Student: The target is a peptidase S1 domain-containing protein from Thermococcus chitonophagus.

Target sequence: MIGKRYSAEQPIGGRVYKVGRTTGETYGSIINKCVTLVVEYRKEEQLKYGYPPVAYFYCQMEANYYAADGDSGAPVFYSYRNVAAELYGIHVGVTKTGSSIYSPIDGIEKDLRITLDITGG

Starting nanobody, numbered sequentially along the chain: QVQLVESGGGLVRPGGSLRLSCAASGSIDNDWEVGWYRQAPGKQRELVARILSERMLLYADSVKGRFTISRDNAKNAVYLQMNSLKPEDTAVYYCNALRNGDGIEDYWGQGTQVTVSS

Predicted structure:
């Protein structure tokens, strides 16, 4: 991993790779970028995990790489012929029709930086 | 095979509302992803909103908070409630139904024109 690229530099049609615990290395192309994912949680999940009734995940990416349950949290990246890789984001989940959703590093860093930026890092 | 027919398009002033309907000729249940796409002159077709499952929806950032997608499986219908319309929402709106069962089934309607203009 030699760097990272933010969502603005992850073009539709661009190749992406994912290395997941369940499906190993898979790849595909970006098919939609920067979409809002809305998740409505069941009452059981709200009670068991403390989830809200509805969650909004802004600026998510959609790609057609293969993934399965257990791959959540996997790195999503661009790979230059086994020489180098650039981190694109983190795999979130798979739709019923088999497309994959990942969170680009922009959103991840914004969430992680809130405390660090406040303290002056 | 499923046929999709959109209705409810028209001319509306900025800030107004429209409700689009999509009637399916066959049964579309929760195994189907359903959605709305739009195409403005000189632009590629783009996602507006999509129902991925009973619990998961997608919205284009340009429409989030203003548009709401819903479905009524008993009526084999998909709806798009469009509020706070802007001139930039002017496009032909297409209904889509997609299922990946024993092969890919991907159906599109013919489209309905939405024009937002003063």
């Amino acid at each position: 991993m030699i760097g990272k690229r933010y969502s603005a530099e992850q073009p539709i049609g661009g190749r992406v790779y994912k290395v997941g615990r369940t499906t190993g290395e898979t790849y595909g192309s970006i098919i939609n970028k920067c979409v809002t994912l809305v998740v409505e949680y069941r009452k059981e999940e709200q009670l068991k995990y403390g989830y809200p009734p509805v969650a909004y995940f802004y600026c998510q990416m959609e790609a057609n790489y293969y993934a399965a349950d257990g791959d959540s949290g996997a790195p999503v990246f661009y790979s230059y012929r086994n020489v180098a890789a650039e981190l694109y984001g983190i795999h979130v989940g798979v739709t019923k029709t088999g497309s994959s959703i990942y969170s680009p590093i922009d959103g991840i860093e914004k969430d992680l930086r809130i405390t660090l930026d406040i303290t002056g890092g | 095979q499923v046929q999709l027919v959109e209705s409810g398009g028209g001319l509306v002033r900025p800030g107004g509302s429209l409700r689009l309907s999509c009637a399916a000729s066959g049964s579309i249940d929760n195994d189907w992803e359903v959605g709305w796409y739009r195409q403005a002159p000189g632009k590629q077709r783009e996602l507006v909103a999509r129902i991925l499952s009973e619990r998961m929806l997608l919205y284009a950032d340009s429409v989030k908070g203003r548009f709401t997608i819903s479905r009524d499986n008993a009526k084999n219908a998909v709806y798009l409630q469009m509020n706070s319309l802007k001139p930039e929402d002017t496009a032909v709106y297409y209904c889509n139904a997609l299922r990946n069962g024993d092969g890919i089934e991907d159906y599109w309607g013919q489209g309905t024109q939405v024009t937002v203009s003063s």

Tutor: None of these binders has been made or tested, so all structures and binding effects are predictions.

Student: Would E33Q+Y59N help or hurt the interaction with the target?

Tutor: Hurt, and badly, according to the prediction. In the starting binder, Glu33 of CDR1 hydrogen-bonds to the target's Thr95 and Thr97. Tyr59 of CDR2 pairs its backbone with the target's Thr36 and rests against Val38. The variant has no reliable placement, and neither substitution can be blamed alone.

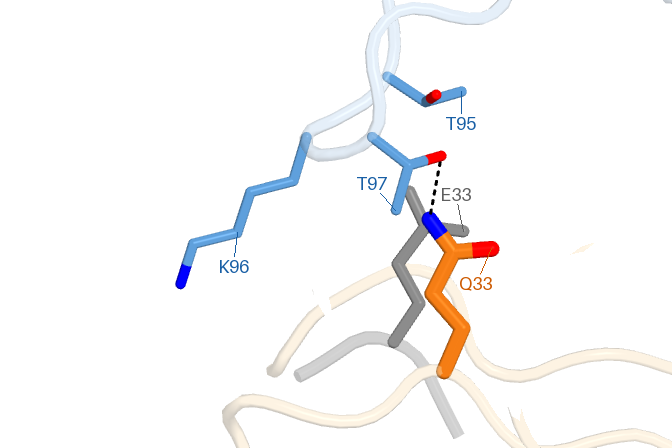
E33Q beside the target's Thr95, Lys96 and Thr97, with the old side chain gray, the new one orange and target residues blue. Only one of the repeated predictions is pictured each time, with dashes for its possible hydrogen bonds; the text follows the consensus of the predictions, so the two can differ.

Student: What consequence does L58Y have for binding?

Tutor: Predicted binding becomes much weaker. The binder's Leu58, in CDR2, makes a hydrophobic contact with the target's Leu37. With tyrosine the binding position becomes uncertain, perhaps because a long, rigid ring fits poorly where leucine sits.

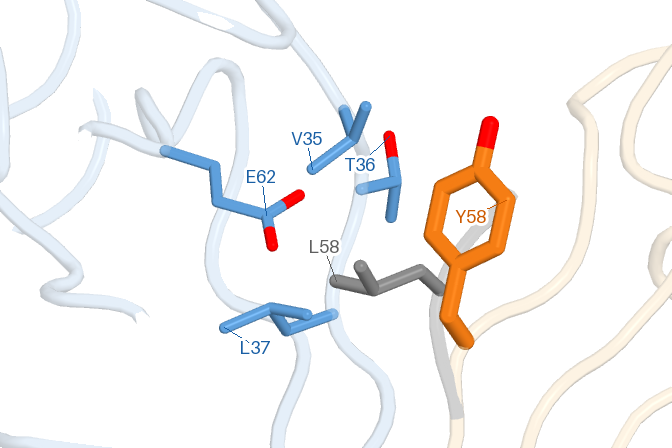
L58Y with the target's Val35, Leu37 and Glu62.

Student: Should L52E go into the affinity-maturation round?

Tutor: No; it is predicted to undermine binding severely. Leu52 in CDR2 lies against the target's Thr95, and the glutamate variant finds no dependable fit. Taking a charged group out of water at this contact may be too costly.

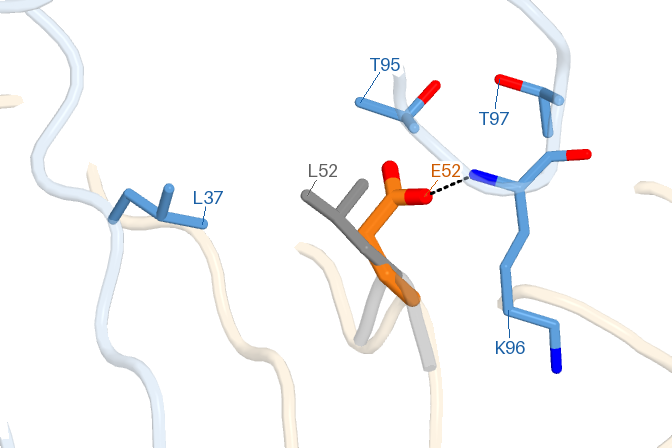
L52E with the target's Leu37, Thr95, Lys96 and Thr97.

Student: Is the S53Y variant worth pursuing?

Tutor: No, it is expected to bind worse. Ser53 in CDR2 only grazes the target's Lys96. A large ring might be awkward there, but the variant's placement is too uncertain to show why.

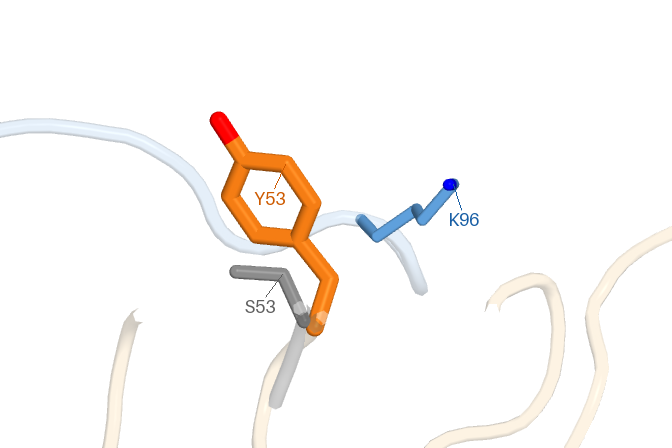
S53Y near the target's Lys96.

Student: Would L52I+L58Q help or hurt?

Tutor: Hurt greatly, in the prediction. Isoleucine moves the side-chain branch closer to the backbone beside the target's Thr95, while glutamine brings a polar group to its Leu37. No convincing complex emerges, and either substitution could be responsible.

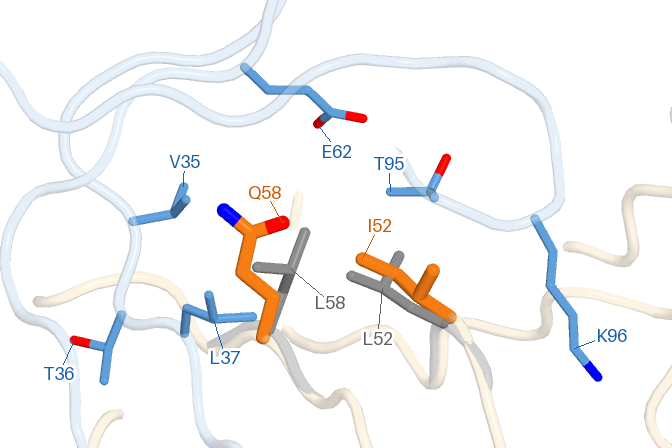
L52I+L58Q laid onto the earlier design's pose, with the target's Val35, Leu37, Glu62 and Thr95.

Student: What does E33Y do to binding?

Tutor: It is predicted to weaken it sharply. The binder gives up the carboxylate that bonds to the target's Thr95 and Thr97, and no clear binding position remains. The ring may be too bulky for this spot.

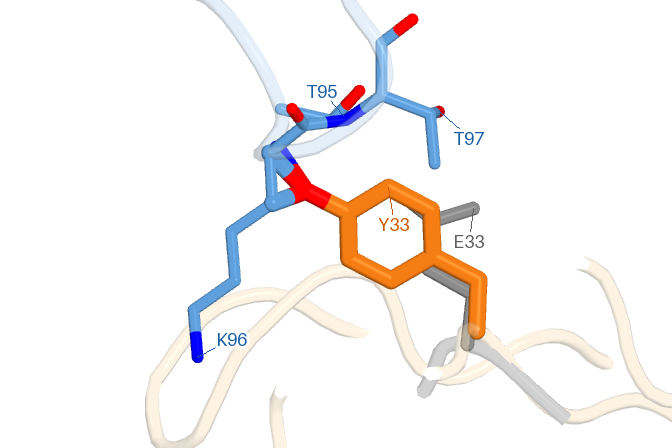
E33Y with the target's Thr95, Lys96 and Thr97.

Student: Should L57Y go into affinity maturation?

Tutor: Yes; it is predicted to boost binding, and this variant becomes the best design so far. Leu57 in CDR2 engages the target's Val38 only through backbone hydrogen bonding. Tyrosine keeps that pairing, lays its ring against Val38 and Glu40, and hydrogen-bonds to Glu40. A side chain offering both a broad surface and a polar tip plausibly suits these mixed neighbors. The binder's Glu33 also gains a bond to the backbone of the target's Lys96.

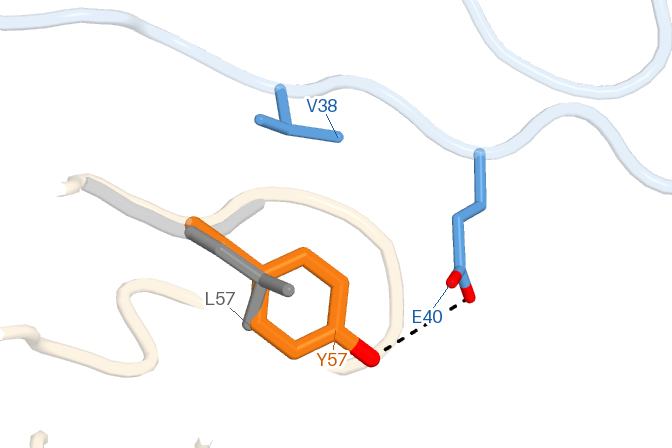
L57Y with the target's Val38 and Glu40.

Student: Is S53W+R55A worth pursuing on top of that?

Tutor: No, its predicted binding is worse. Trp53 gains contact with the target's Thr95 and Lys96. Ala55, also in CDR2, retains backbone pairing with the target's Glu40 but loses arginine's salt bridge to Glu45 and its contact with the like-charged Arg42. The pair leaves the cause open, but added contact evidently doesn't guarantee improvement.

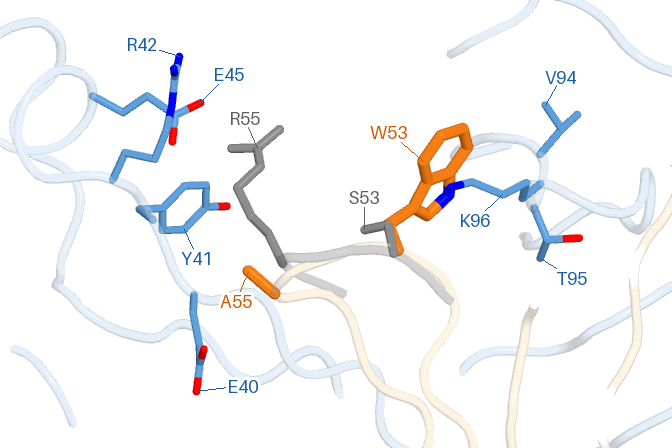
S53W+R55A with the target's Glu40, Arg42, Glu45, Thr95 and Lys96.

Student: Would E33H help or hurt?

Tutor: Hurt, the prediction says. Histidine touches the target's Thr95, Lys96 and Thr97 and still hydrogen-bonds to Thr97. However, glutamate's bonds to Thr95 and to the backbone of Lys96 and Thr97 disappear. The ring seems a poor replacement for them, despite small contact gains elsewhere.

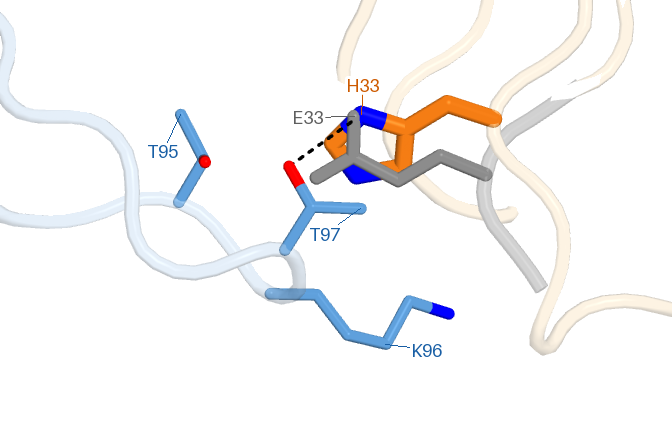
E33H with the target's Thr95, Lys96 and Thr97.

Student: What consequence does Y57E have?

Tutor: Little; predicted binding is about the same, so Tyr57 stays. Glutamate preserves backbone pairing with the target's Val38 but loses the ring contacts and the bond to Glu40. The contacts don't explain why this costs so little, and they caution against calling the ring essential.

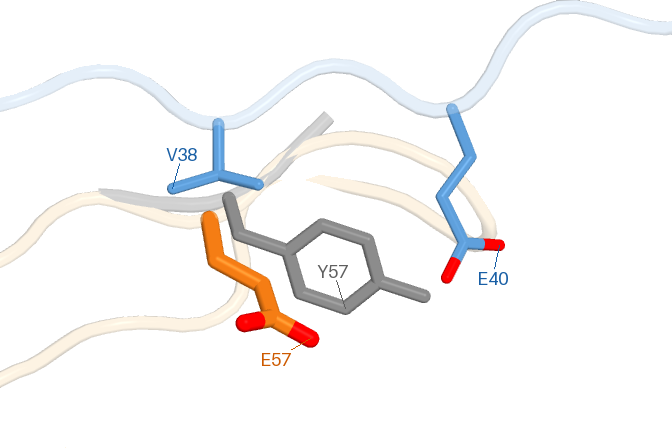
Y57E with the target's Val38 and Glu40.

Student: Should Y57I go into the maturation round?

Tutor: No; it looks detrimental to predicted binding. Isoleucine likewise keeps only the backbone pairing with the target's Val38, so ring loss alone cannot explain the result. Since leucine also trails tyrosine, this position may prefer a side chain with a polar end.

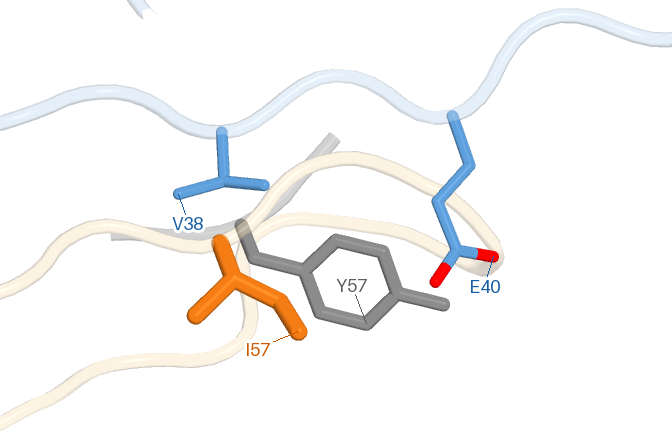
Y57I with the target's Val38 and Glu40.

Student: Is L52N+L98G worth pursuing?

Tutor: Not for binding, which is predicted to be roughly unchanged. Asn52 still touches the target's Thr95 and hydrogen-bonds to the backbone of Lys96, a bond the binder's Glu33 loses. In CDR3, glycine gives up most of Leu98's contact with the target's Thr97. Gains and losses may cancel, but position 52 can accept a neutral polar residue in this combination.

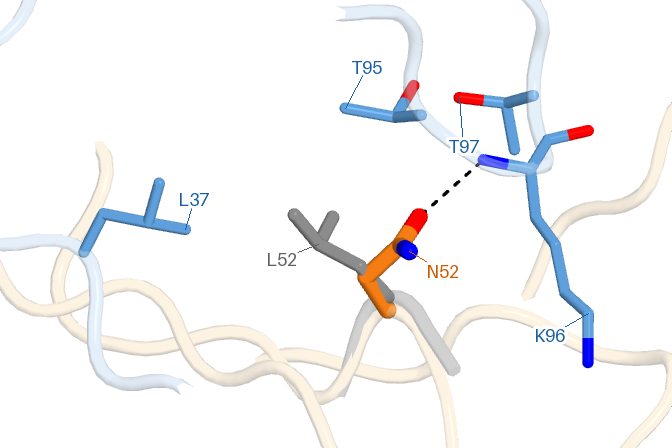
L52N with the target's Leu37, Thr95, Lys96 and Thr97.

Student: Would R55K help or hurt?

Tutor: Neither, really, as modelled. Lysine keeps the backbone pairing with the target's Glu40 and remains near the positive Arg42. The salt bridge to Glu45 vanishes, suggesting that it contributes little.

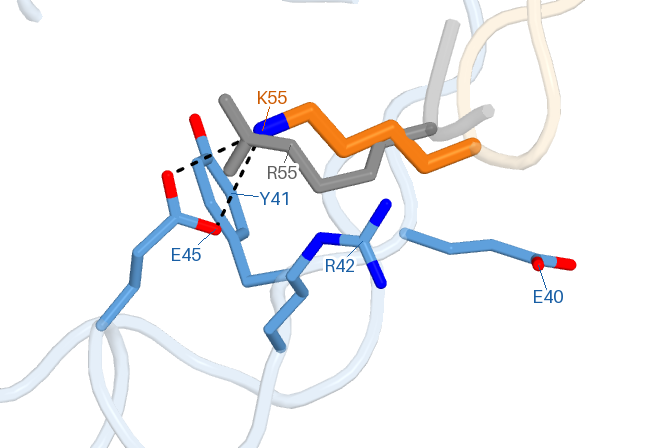
R55K with the target's Glu40, Arg42 and Glu45.

Student: What effect does Y59Q have?

Tutor: Predicted binding hardly moves. Glutamine loses the ring's contact with the target's Val38 but retains backbone hydrogen bonding to Thr36. That pairing may matter more here than the aromatic side chain.

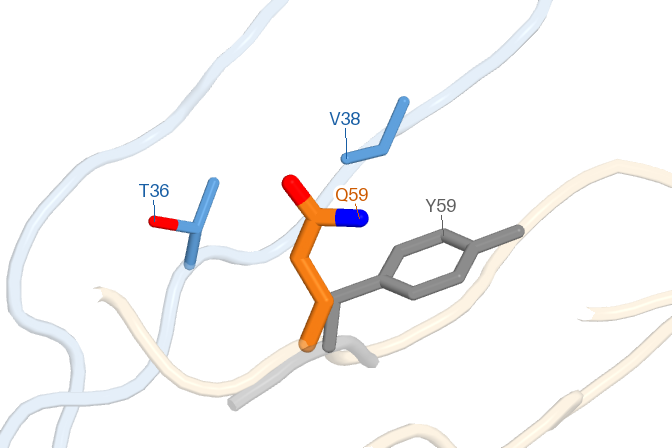
Y59Q with the target's Thr36 and Val38.

Student: Should L58D go forward?

Tutor: No; it is expected to damage binding heavily, and the variant has no trustworthy placement. Aspartate would put a negative charge by the target's hydrophobic Leu37 and near the acidic Glu62. Together with the tyrosine result, this suggests a need for both nonpolar character and suitable size.

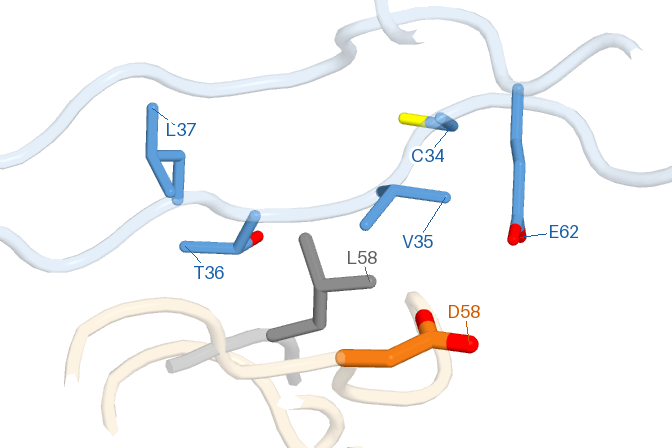
L58D with the target's Val35, Leu37 and Glu62.

Student: Is E54Q+R99T worth pursuing?

Tutor: Not for binding; the prediction is about level. Before and after, position 54 in CDR2 only brushes the target's Glu40, and position 99 in CDR3 only brushes Thr97. Such peripheral positions probably have little influence.

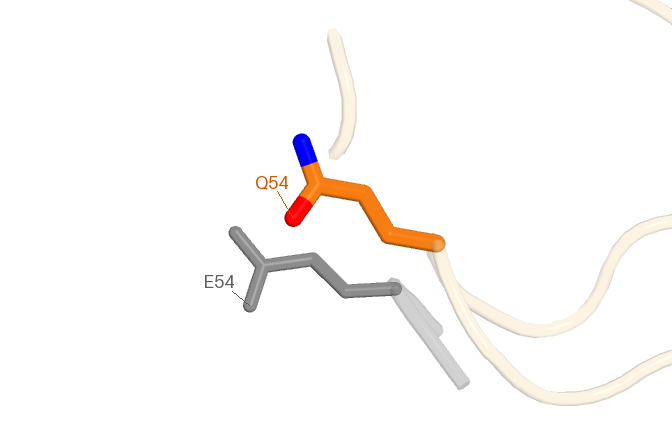
E54Q, with no target residue close enough to be drawn.

Student: Would E33L+M56A help or hurt?

Tutor: Hurt considerably, by prediction. Leucine's side chain cannot hydrogen-bond to the target's threonines as Glu33 does, and alanine removes most of the CDR2 side chain Met56, which lies against the target's Leu37 and Val39. The binding position becomes uncertain, and the two effects cannot be separated.

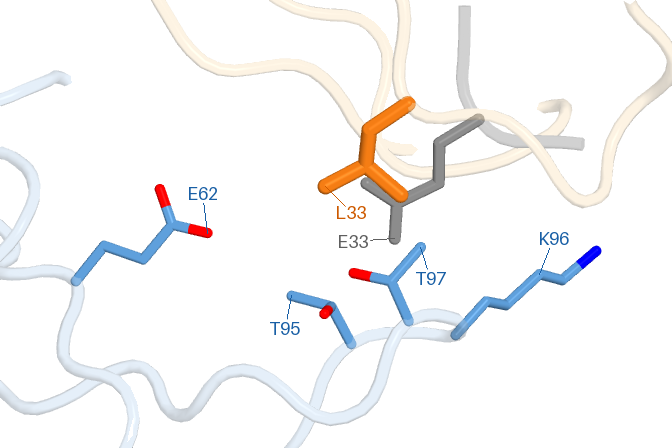
E33L with the target's Glu62, Thr95, Lys96 and Thr97.

Student: What consequence does M56Q have?

Tutor: Predicted binding becomes stronger, so Gln56 joins Tyr57 in the best design so far. Glutamine keeps methionine's contact with the target's Val39 but loses Leu37. Elsewhere, the binder's framework Leu47 gains contact with the target's Asn32, and Glu33 loses its bond to Lys96. Those shifts also occur in variants that don't improve, so the contacts leave the gain unexplained.

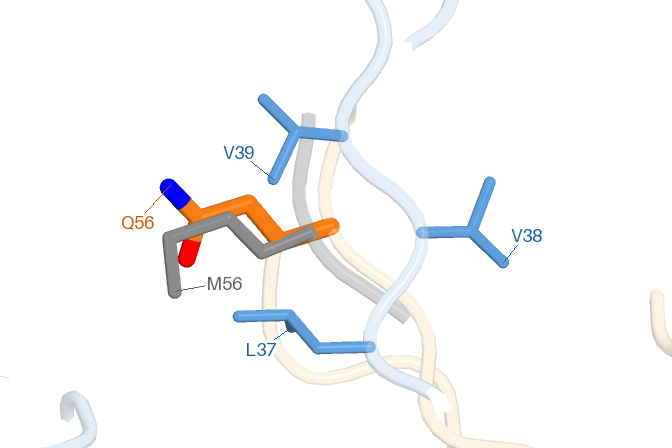
M56Q with the target's Leu37, Val38 and Val39.

Student: Should E33K+N100S go into affinity maturation?

Tutor: Yes; the pair is predicted to boost binding and is carried forward. Lys33 still touches the target's Thr97 but trades glutamate's hydrogen bonds for one to Ser99. In CDR3, Ser100 has no lasting target contact, whereas asparagine bonds to the backbone of Thr97.

The binder also shifts. Its framework Tyr37 now hydrogen-bonds to the target's Asn32, its Arg50 forms a salt bridge with the target's Glu62, and its Leu52 backbone bonds to the target's Thr97. Meanwhile, its Asn30 loses a backbone bond to the target's Lys96, and its Leu98 leaves Thr97. The benefit may come from this repositioning, and neither substitution earns the credit alone.

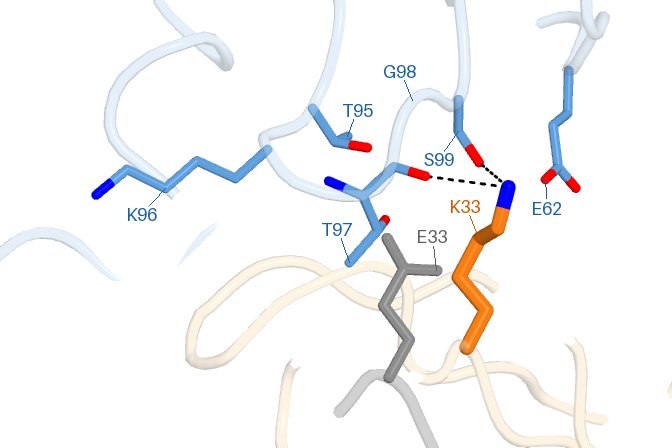
E33K with the target's Glu62, Thr95, Thr97 and Ser99.

Student: Which design is best overall?

Tutor: The one combining E33K, M56Q, L57Y and N100S. It is predicted to bind far better than the starting nanobody, with a confidently modelled interface.

Final sequence: QVQLVESGGGLVRPGGSLRLSCAASGSIDNDWKVGWYRQAPGKQRELVARILSERQYLYADSVKGRFTISRDNAKNAVYLQMNSLKPEDTAVYYCNALRSGDGIEDYWGQGTQVTVSS

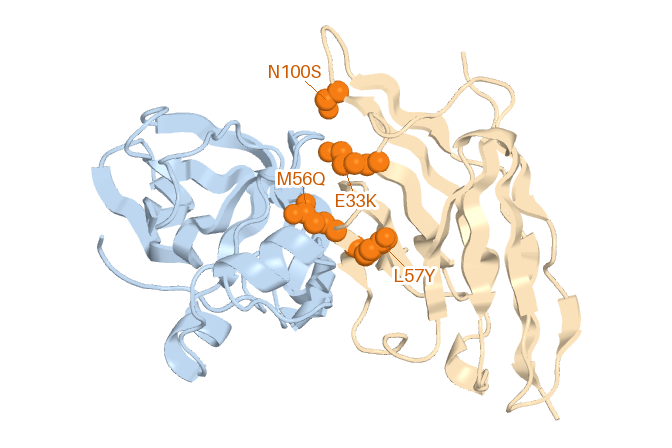
The whole final complex, with the target pale blue, the binder pale orange and side chains that differ from the start as orange spheres.

Student: What does this target want from a binder?

Tutor: The predictions favor a CDR2 that runs alongside a target strand, with the backbones of binder positions 55, 57 and 59 paired to the target's Glu40, Val38 and Thr36. Lysine is tolerated at 55 and glutamine at 59. At 57 they favor tyrosine, with glutamate about equal and leucine or isoleucine poorer.

Between these, they favor leucine at 58, against the target's Val35, Leu37 and Glu62, and glutamine at 56. In the final complex, the binder's Gln56 touches the target's Val39 and Ile118 and hydrogen-bonds to the Ile118 backbone.

Around the target's Thr95, Thr97 and Ser99, they favor keeping leucine at binder position 52 and a flexible hydrogen-bonding side chain at 33, best of all lysine accompanied by Ser100. The binder's Arg50 supplies a positive partner for the target's Glu62, while its framework Tyr37, Leu47 and Lys64 extend the interface across the target's Asn32, Val35, Thr36 and Tyr58.

The predictions argue against acidic residues at binder positions 52 and 58, and against rings at 33, 53 and 58.